Scientist: The target is a nucleotidyltransferase from Adonisia turfae: MGTAQSLSNTSEKKILTHKAVAASIQENLQSIQSFDVKSLELFGSVARNEATESSDLDFLVDFNSPATFDRYMDLKFFLENLFKCPIDLVTKRSLKPALQATVLKEAIRVA

The starting design is a 93-residue minibinder: MSKIEEFYDRLAEILKPYTGKKEYVRDMAQLIVKGLRNLGFDLDEDDFRDQVKEAILMYNGAGSEEDANKLADSIAEFMKKNAKKYDLYELLQ

In silico complex, binder last:
């Protein structure tokens, strides 16, 4: 049952679970694949089911081919619109070495 | 316009040739600075230009190795020349 767009403000700010995120990604898989995404993994507090109302969504992305900034930004904005929260979209190249073990331990493949 | 806003506007101008979507250039500029902060860059180090290139590549930027090199040269030159004007030693800590 569709709800009014007024719910996009702040009145329905839910704590996201990694299962809910994975389900939403799967429902939008064609759109995500249109950005040439090879893999998309969830990490951070949502992946650990420790998210709060103020939590960002952290995704680790890999693309099939070299891309311009445009493809990265298209995906980032798509995810922000889908989840109505800030997205920290990290490429494998941008992942700090100090964080690699932690991120890879907790990452959950969602696409 | 504040110094930080002017800095990002000028950085965005350097980035314009590298995107087909003008609305992204300011966000691209912010991503490059974020990448430089993550690398722990130092404007005075000999490898600063290489750190700029790495920050560009963190986000699949520029489309080709040649374009990444050209963009890194332009950004590194801009930041070095304007480090004092925009307080980049303070801003990017």
């Amino acid at each position: 049952m569709g709800t009014a767009q007024s719910l996009s403000n702040t009145s329905e700010k839910k704590i996201l679970t990694h299962k809910a995120v994975a389900a939403s990604i799967q429902e939008n898989l064609q759109s995500i694949q249109s950005f040439d995404v090879k893999s998309l993994e969830l990490f951070g507090s949502v992946a650990r089911n420790e998210a709060t109302e103020s939590s960002d969504l952290d995704f680790l992305v890999d693309f099939n081919s070299p891309a311009t900034f445009d493809r990265y930004m298209d995906l980032k904005f798509f995810l922000e619109n889908l989840f109505k929260c800030p997205i920290d979209l990290v490429t494998k190249r941008s992942l700090k070495p100090a964080l690699q073990a932690t991120v890879l331990k907790e990452a959950i493949r969602v696409a | 316009m504040s110094k930080i806003e002017e800095f990002y506007d000028r950085l965005a101008e350097i980035l314009k040739p590298y995107t087909g979507k003008k609305e992204y250039v300011r966000d691209m500029a912010q991503l490059i600075v974020k990448g430089l902060r993550n690398l722990g860059f130092d404007l005075d180090e000999d490898d600063f230009r290489d750190q700029v290139k790495e920050a560009i590549l963190m986000y699949n930027g520029a489309g080709s190795e040649e374009d990444a090199n050209k963009l890194a040269d332009s950004i590194a030159e801009f930041m070095k020349k304007n480090a004092k004007k925009y307080d980049l030693y303070e801003l990017l800590q």

How does it sit?

Colleague: All structures and outcomes here are computed predictions, not measurements. On the binder's second helix, Tyr24 lies against target Asp70, Met73, Asp74 and Phe77, while Met28 and Ile32 meet target Phe69. The preceding loop makes polar contacts with the two aspartates. The third helix reaches target Phe69, Tyr72, Thr91, Arg93 and Ser94.

Scientist: What does the first trial, Y59R in the binder's third helix, do?

Colleague: It scores level with the start and is not kept. Tyrosine rests against target Phe69 and Tyr72, whereas arginine makes a backbone hydrogen bond with Tyr72 and a salt bridge to target Asp88. Polar gains may offset the lost aromatic packing.

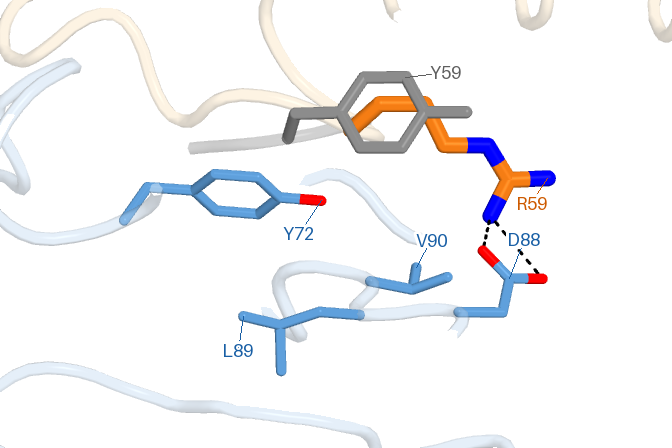
Y59R, with the old binder laid onto the new pose, shows the old side chain in gray, the new in orange, and target Tyr72, Asp88, Leu89 and Val90 in blue. These views use one predicted model apiece and draw its polar contacts as dashes; the text follows the consensus of the predictions, so the two can differ.

Scientist: And L71K, in the fourth helix?

Colleague: Predicted affinity decreases. Leu71 has no stable target contact, and the variant cannot be placed reliably, so the cause is uncertain.

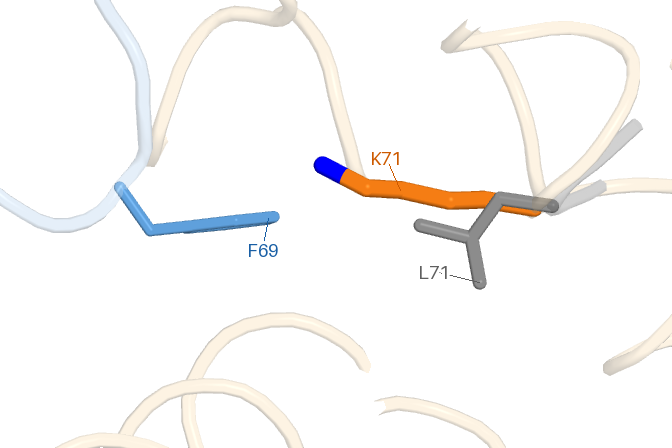
L71K is laid onto the earlier pose, beside target Phe69.

Scientist: What about T19V, in the loop before the second helix?

Colleague: It is predicted to boost binding and becomes the running best. Threonine's hydrogen bond to target Asp70 gives way to valine packing against target Phe69, which binder Leu71 now also touches. Replacing a hydroxyl with a methyl probably suits that nonpolar ring.

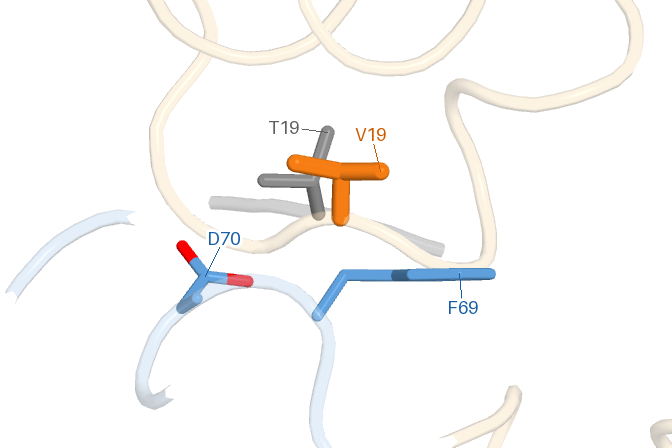
T19V appears with target Phe69 and Asp70.

Scientist: How does Y24F/M58F fare, across the second and third helices?

Colleague: It scores far below the running best. Phe24 keeps tyrosine's packing partners but lacks the hydroxyl that bonds to target Asp74. Phe58 retains methionine's contact with target Ser94 and adds Val90. The missing hydrogen bond may matter, but this trial cannot separate the substitutions.

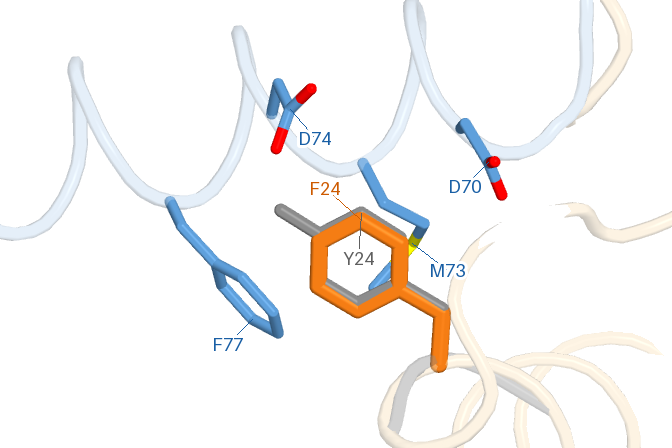
Y24F is shown among target Asp70, Met73, Asp74 and Phe77.

Scientist: And N60V, in the loop after the third helix?

Colleague: That is predicted to diminish binding. Asparagine touches target Phe63, Ala67 and Tyr72. Valine meets target Phe69 instead, and binder Val19 loses that ring, so the new contact may come at the expense of better ones.

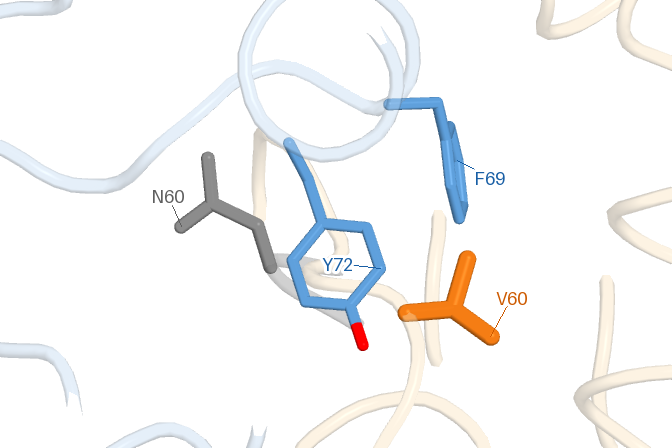
N60V appears with target Phe69 and Tyr72, the old binder laid onto the new pose.

Scientist: Back in the third helix, what does Y59Q do?

Colleague: It scores below the running best. Glutamine keeps target Tyr72 but loses Phe69. Unlike arginine, it gains no salt bridge, which may leave the lost packing uncompensated.

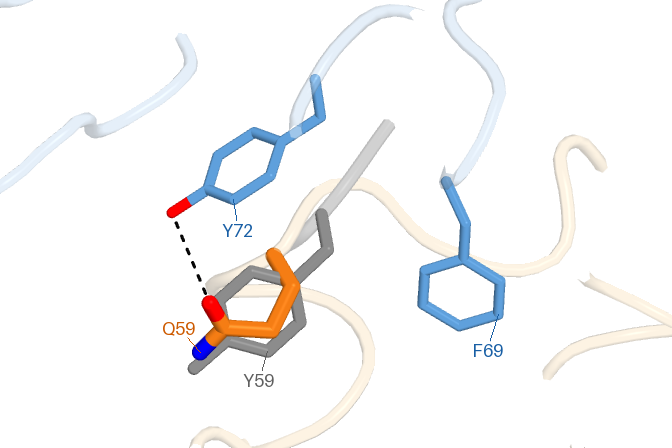
Y59Q is drawn beside target Phe69 and Tyr72.

Scientist: What about L39F/M58R, in the second and third helices?

Colleague: Predicted affinity is essentially unchanged, so neither is kept. Leu39 grazes target Lys96, while Phe39 finds no lasting partner. Arg58 exchanges methionine's packing against target Ser94 for glancing contacts there and nearby. Either substitution could mask the other's effect.

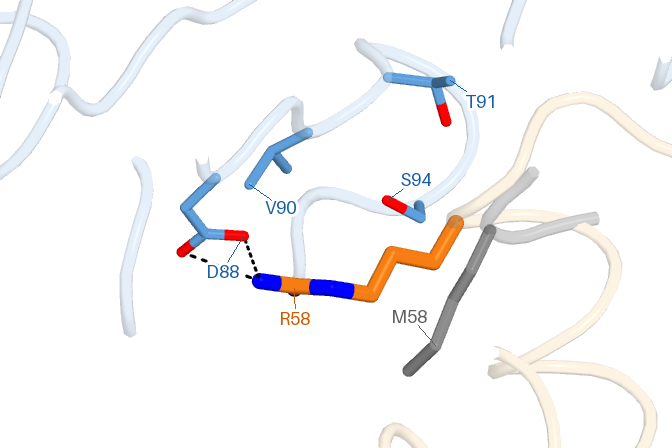
M58R is shown with target Asp88, Val90, Thr91 and Ser94.

Scientist: And N60D, which puts a charge in the following loop?

Colleague: Predicted affinity decreases. Aspartate keeps target Ala67 and adds Thr91, but loses Phe63 and Tyr72. Valine loses those rings too, suggesting that the neutral amide fits this spot better than either replacement.

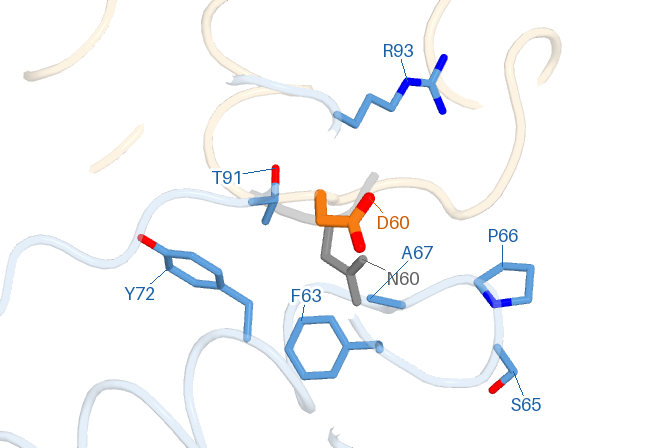
N60D appears with target residues including Phe63, Ala67, Tyr72 and Thr91.

Scientist: Further along that loop, how does G63V do?

Colleague: It scores below the running best. Like glycine, valine only brushes target Ala67. Elsewhere, binder Tyr18 and Ile56 lose target Phe69, although binder Lys34 gains a salt bridge to target Asp88. The local contacts offer no explanation.

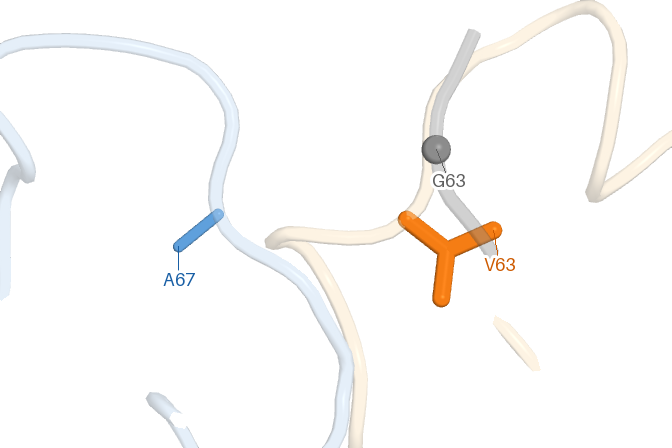
G63V is drawn near target Ala67, the old binder laid onto the new pose.

Scientist: What happens with V19D, in the earlier loop?

Colleague: Predicted affinity decreases sharply. Valine's packing against target Phe69 disappears, and the new carboxylate sits close to target Asp70. Charge repulsion probably compounds the lost packing, a problem the original neutral threonine avoids.

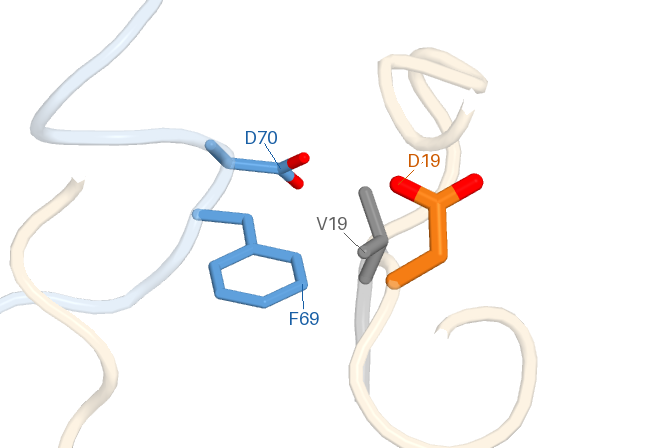
V19D is shown beside target Phe69 and Asp70.

Scientist: And Y24W, in the second helix?

Colleague: This substitution is predicted to diminish binding. Tryptophan covers the same target residues as tyrosine but loses the hydrogen bond to Asp74. Phenylalanine shares that loss, so an aromatic ring alone seems insufficient to replace tyrosine.

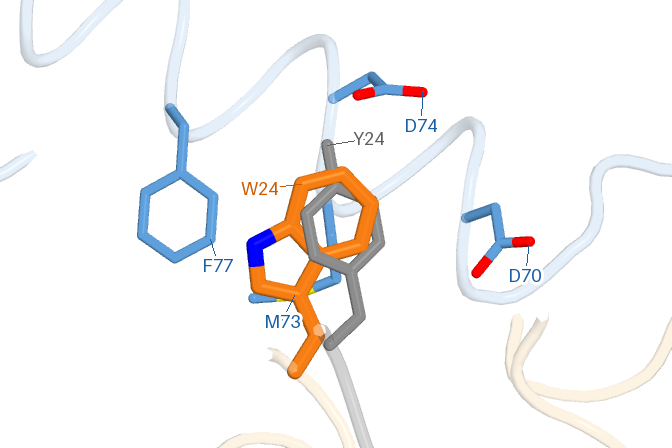
Y24W appears among target Asp70, Met73, Asp74 and Phe77.

Scientist: What about L39Q, later in that helix?

Colleague: It scores below the running best. Leucine's faint contact with target Lys96 goes, and glutamine makes no consistent replacement. So small a change at the interface leaves the result unexplained.

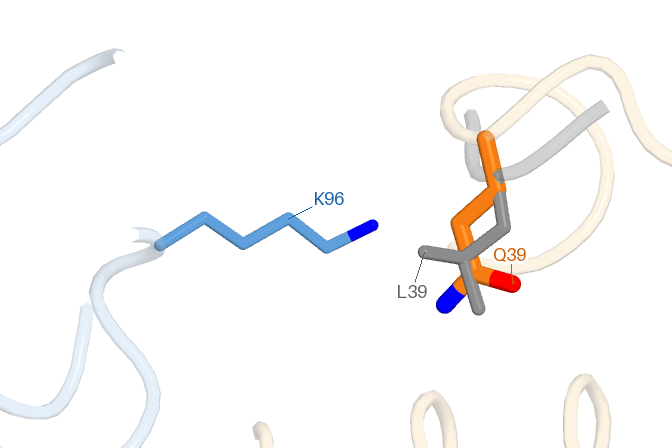
L39Q is drawn with target Lys96.

Scientist: How does the loop substitution G63L fare?

Colleague: Predicted affinity increases, and it joins T19V in the running best. Glycine skims target Ala67, while leucine has no persistent target contact. Elsewhere, binder Leu31 shifts from target Met73 to Tyr72, and binder Lys34 and Asn38 engage target Asp88 and Lys96, respectively. The benefit may be indirect, but G63V also gains the Asp88 salt bridge, so that alone cannot explain it.

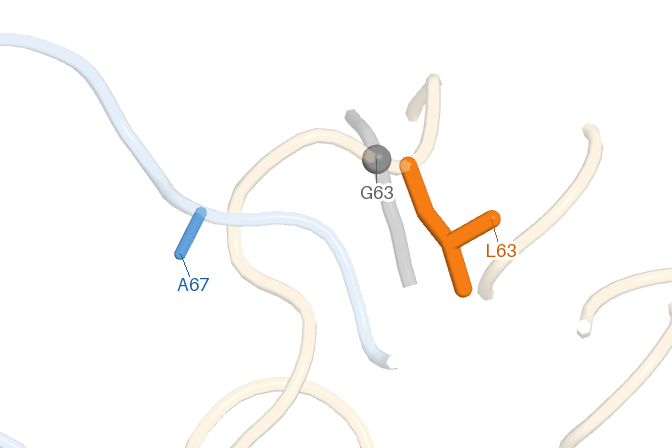
G63L is shown with target Ala67.

Scientist: And E13D, in the first helix?

Colleague: It scores about the same and is not carried forward. Neither residue holds a target contact, so shortening this acidic side chain plausibly matters little.

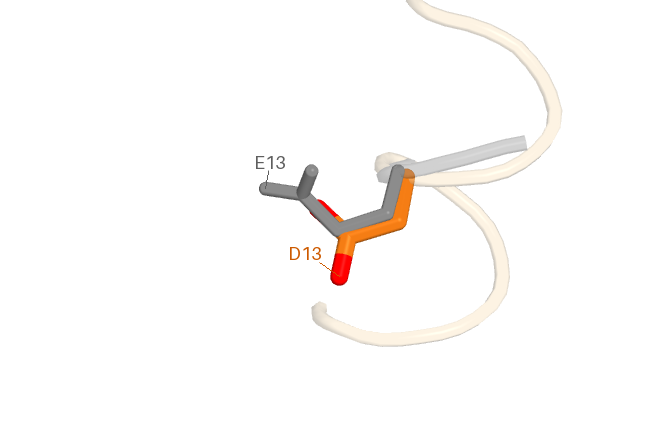
E13D has no target residue close enough to draw.

Scientist: What does A62L do, next to binder Leu63?

Colleague: It is predicted to diminish binding greatly. Alanine nestles against target Pro66 and Thr68, with a backbone-to-backbone hydrogen bond to Ala67. Leucine keeps the packing but loses that bond, perhaps because its bulk holds the backbones apart.

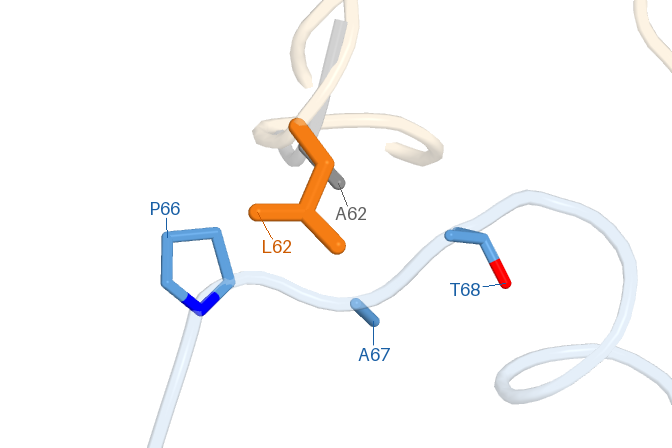
A62L appears beside target Pro66, Ala67 and Thr68.

Scientist: What about G20K/M28V, in the first loop and second helix?

Colleague: The pair scores above the running best, and both are kept. Lys20 preserves glycine's backbone hydrogen bond to target Asp70. Val28 keeps target Phe69 but gives up Met73, and binder Leu71 regains Phe69. Lysine may suit the acidic surroundings, or the smaller valine may ease packing around the ring, but neither is tested alone.

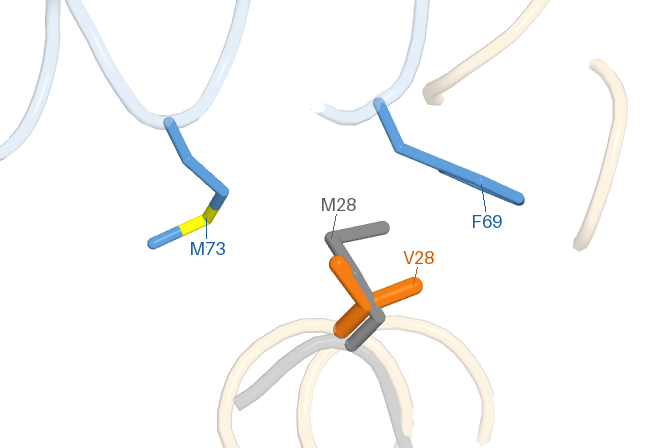
M28V is drawn with target Phe69 and Met73.

Scientist: And M58L, in the third helix?

Colleague: Predicted affinity decreases. Leucine retains methionine's backbone hydrogen bond to target Thr91 and its packing against Arg93 and Ser94. However, binder Asn38 loses target Lys96, and binder Tyr59 loses Ser94. The branched side chain may subtly alter the surrounding fit.

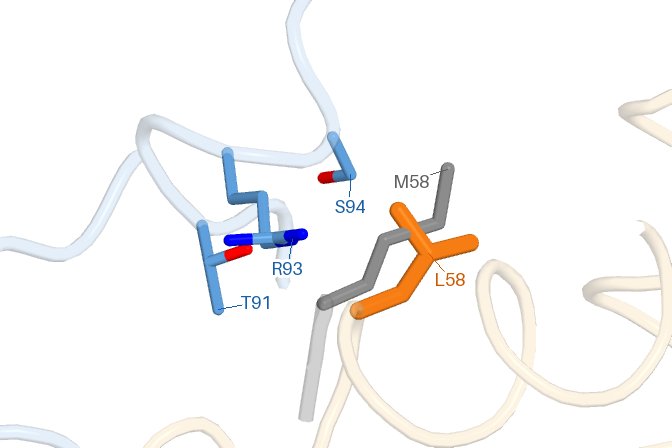
M58L is shown beside target Thr91, Arg93 and Ser94.

Scientist: Which design is best overall?

Colleague: T19V/G20K/M28V/G63L scores far above the start, with a confidently predicted interface. Its sequence is: MSKIEEFYDRLAEILKPYVKKKEYVRDVAQLIVKGLRNLGFDLDEDDFRDQVKEAILMYNGALSEEDANKLADSIAEFMKKNAKKYDLYELLQ

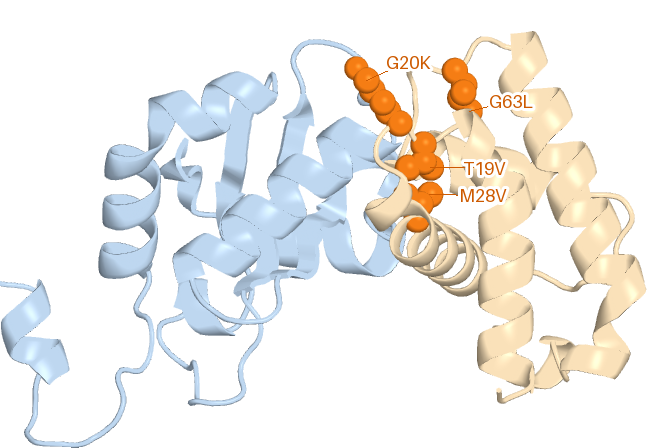
The final complex shows the target in pale blue and the binder in pale orange, with substituted side chains as orange spheres.

Scientist: So what does this target want from a binder?

Colleague: The predictions favor a nonpolar cluster around target Phe69, including binder Val19, Val28, Ile32, Tyr59 and Leu71. Beside it, target Asp70 and Asp74 take hydrogen bonds and a salt bridge from binder Lys20, Lys21 and Tyr24, with tyrosine supplying both a ring and a hydroxyl.

Elsewhere on the binder, they favor methionine over leucine at 58, tyrosine or arginine over glutamine at 59, asparagine at 60, and a small alanine at 62, whose backbone pairs with target Ala67. Leucine is preferred at 63, and over glutamine at 39, for unclear reasons. Above all, they argue against an acid at 19, bulk at 62 and the Y24F/M58F pair, and less strongly against tryptophan at 24, valine at 63 and, with an uncertain pose, lysine at 71.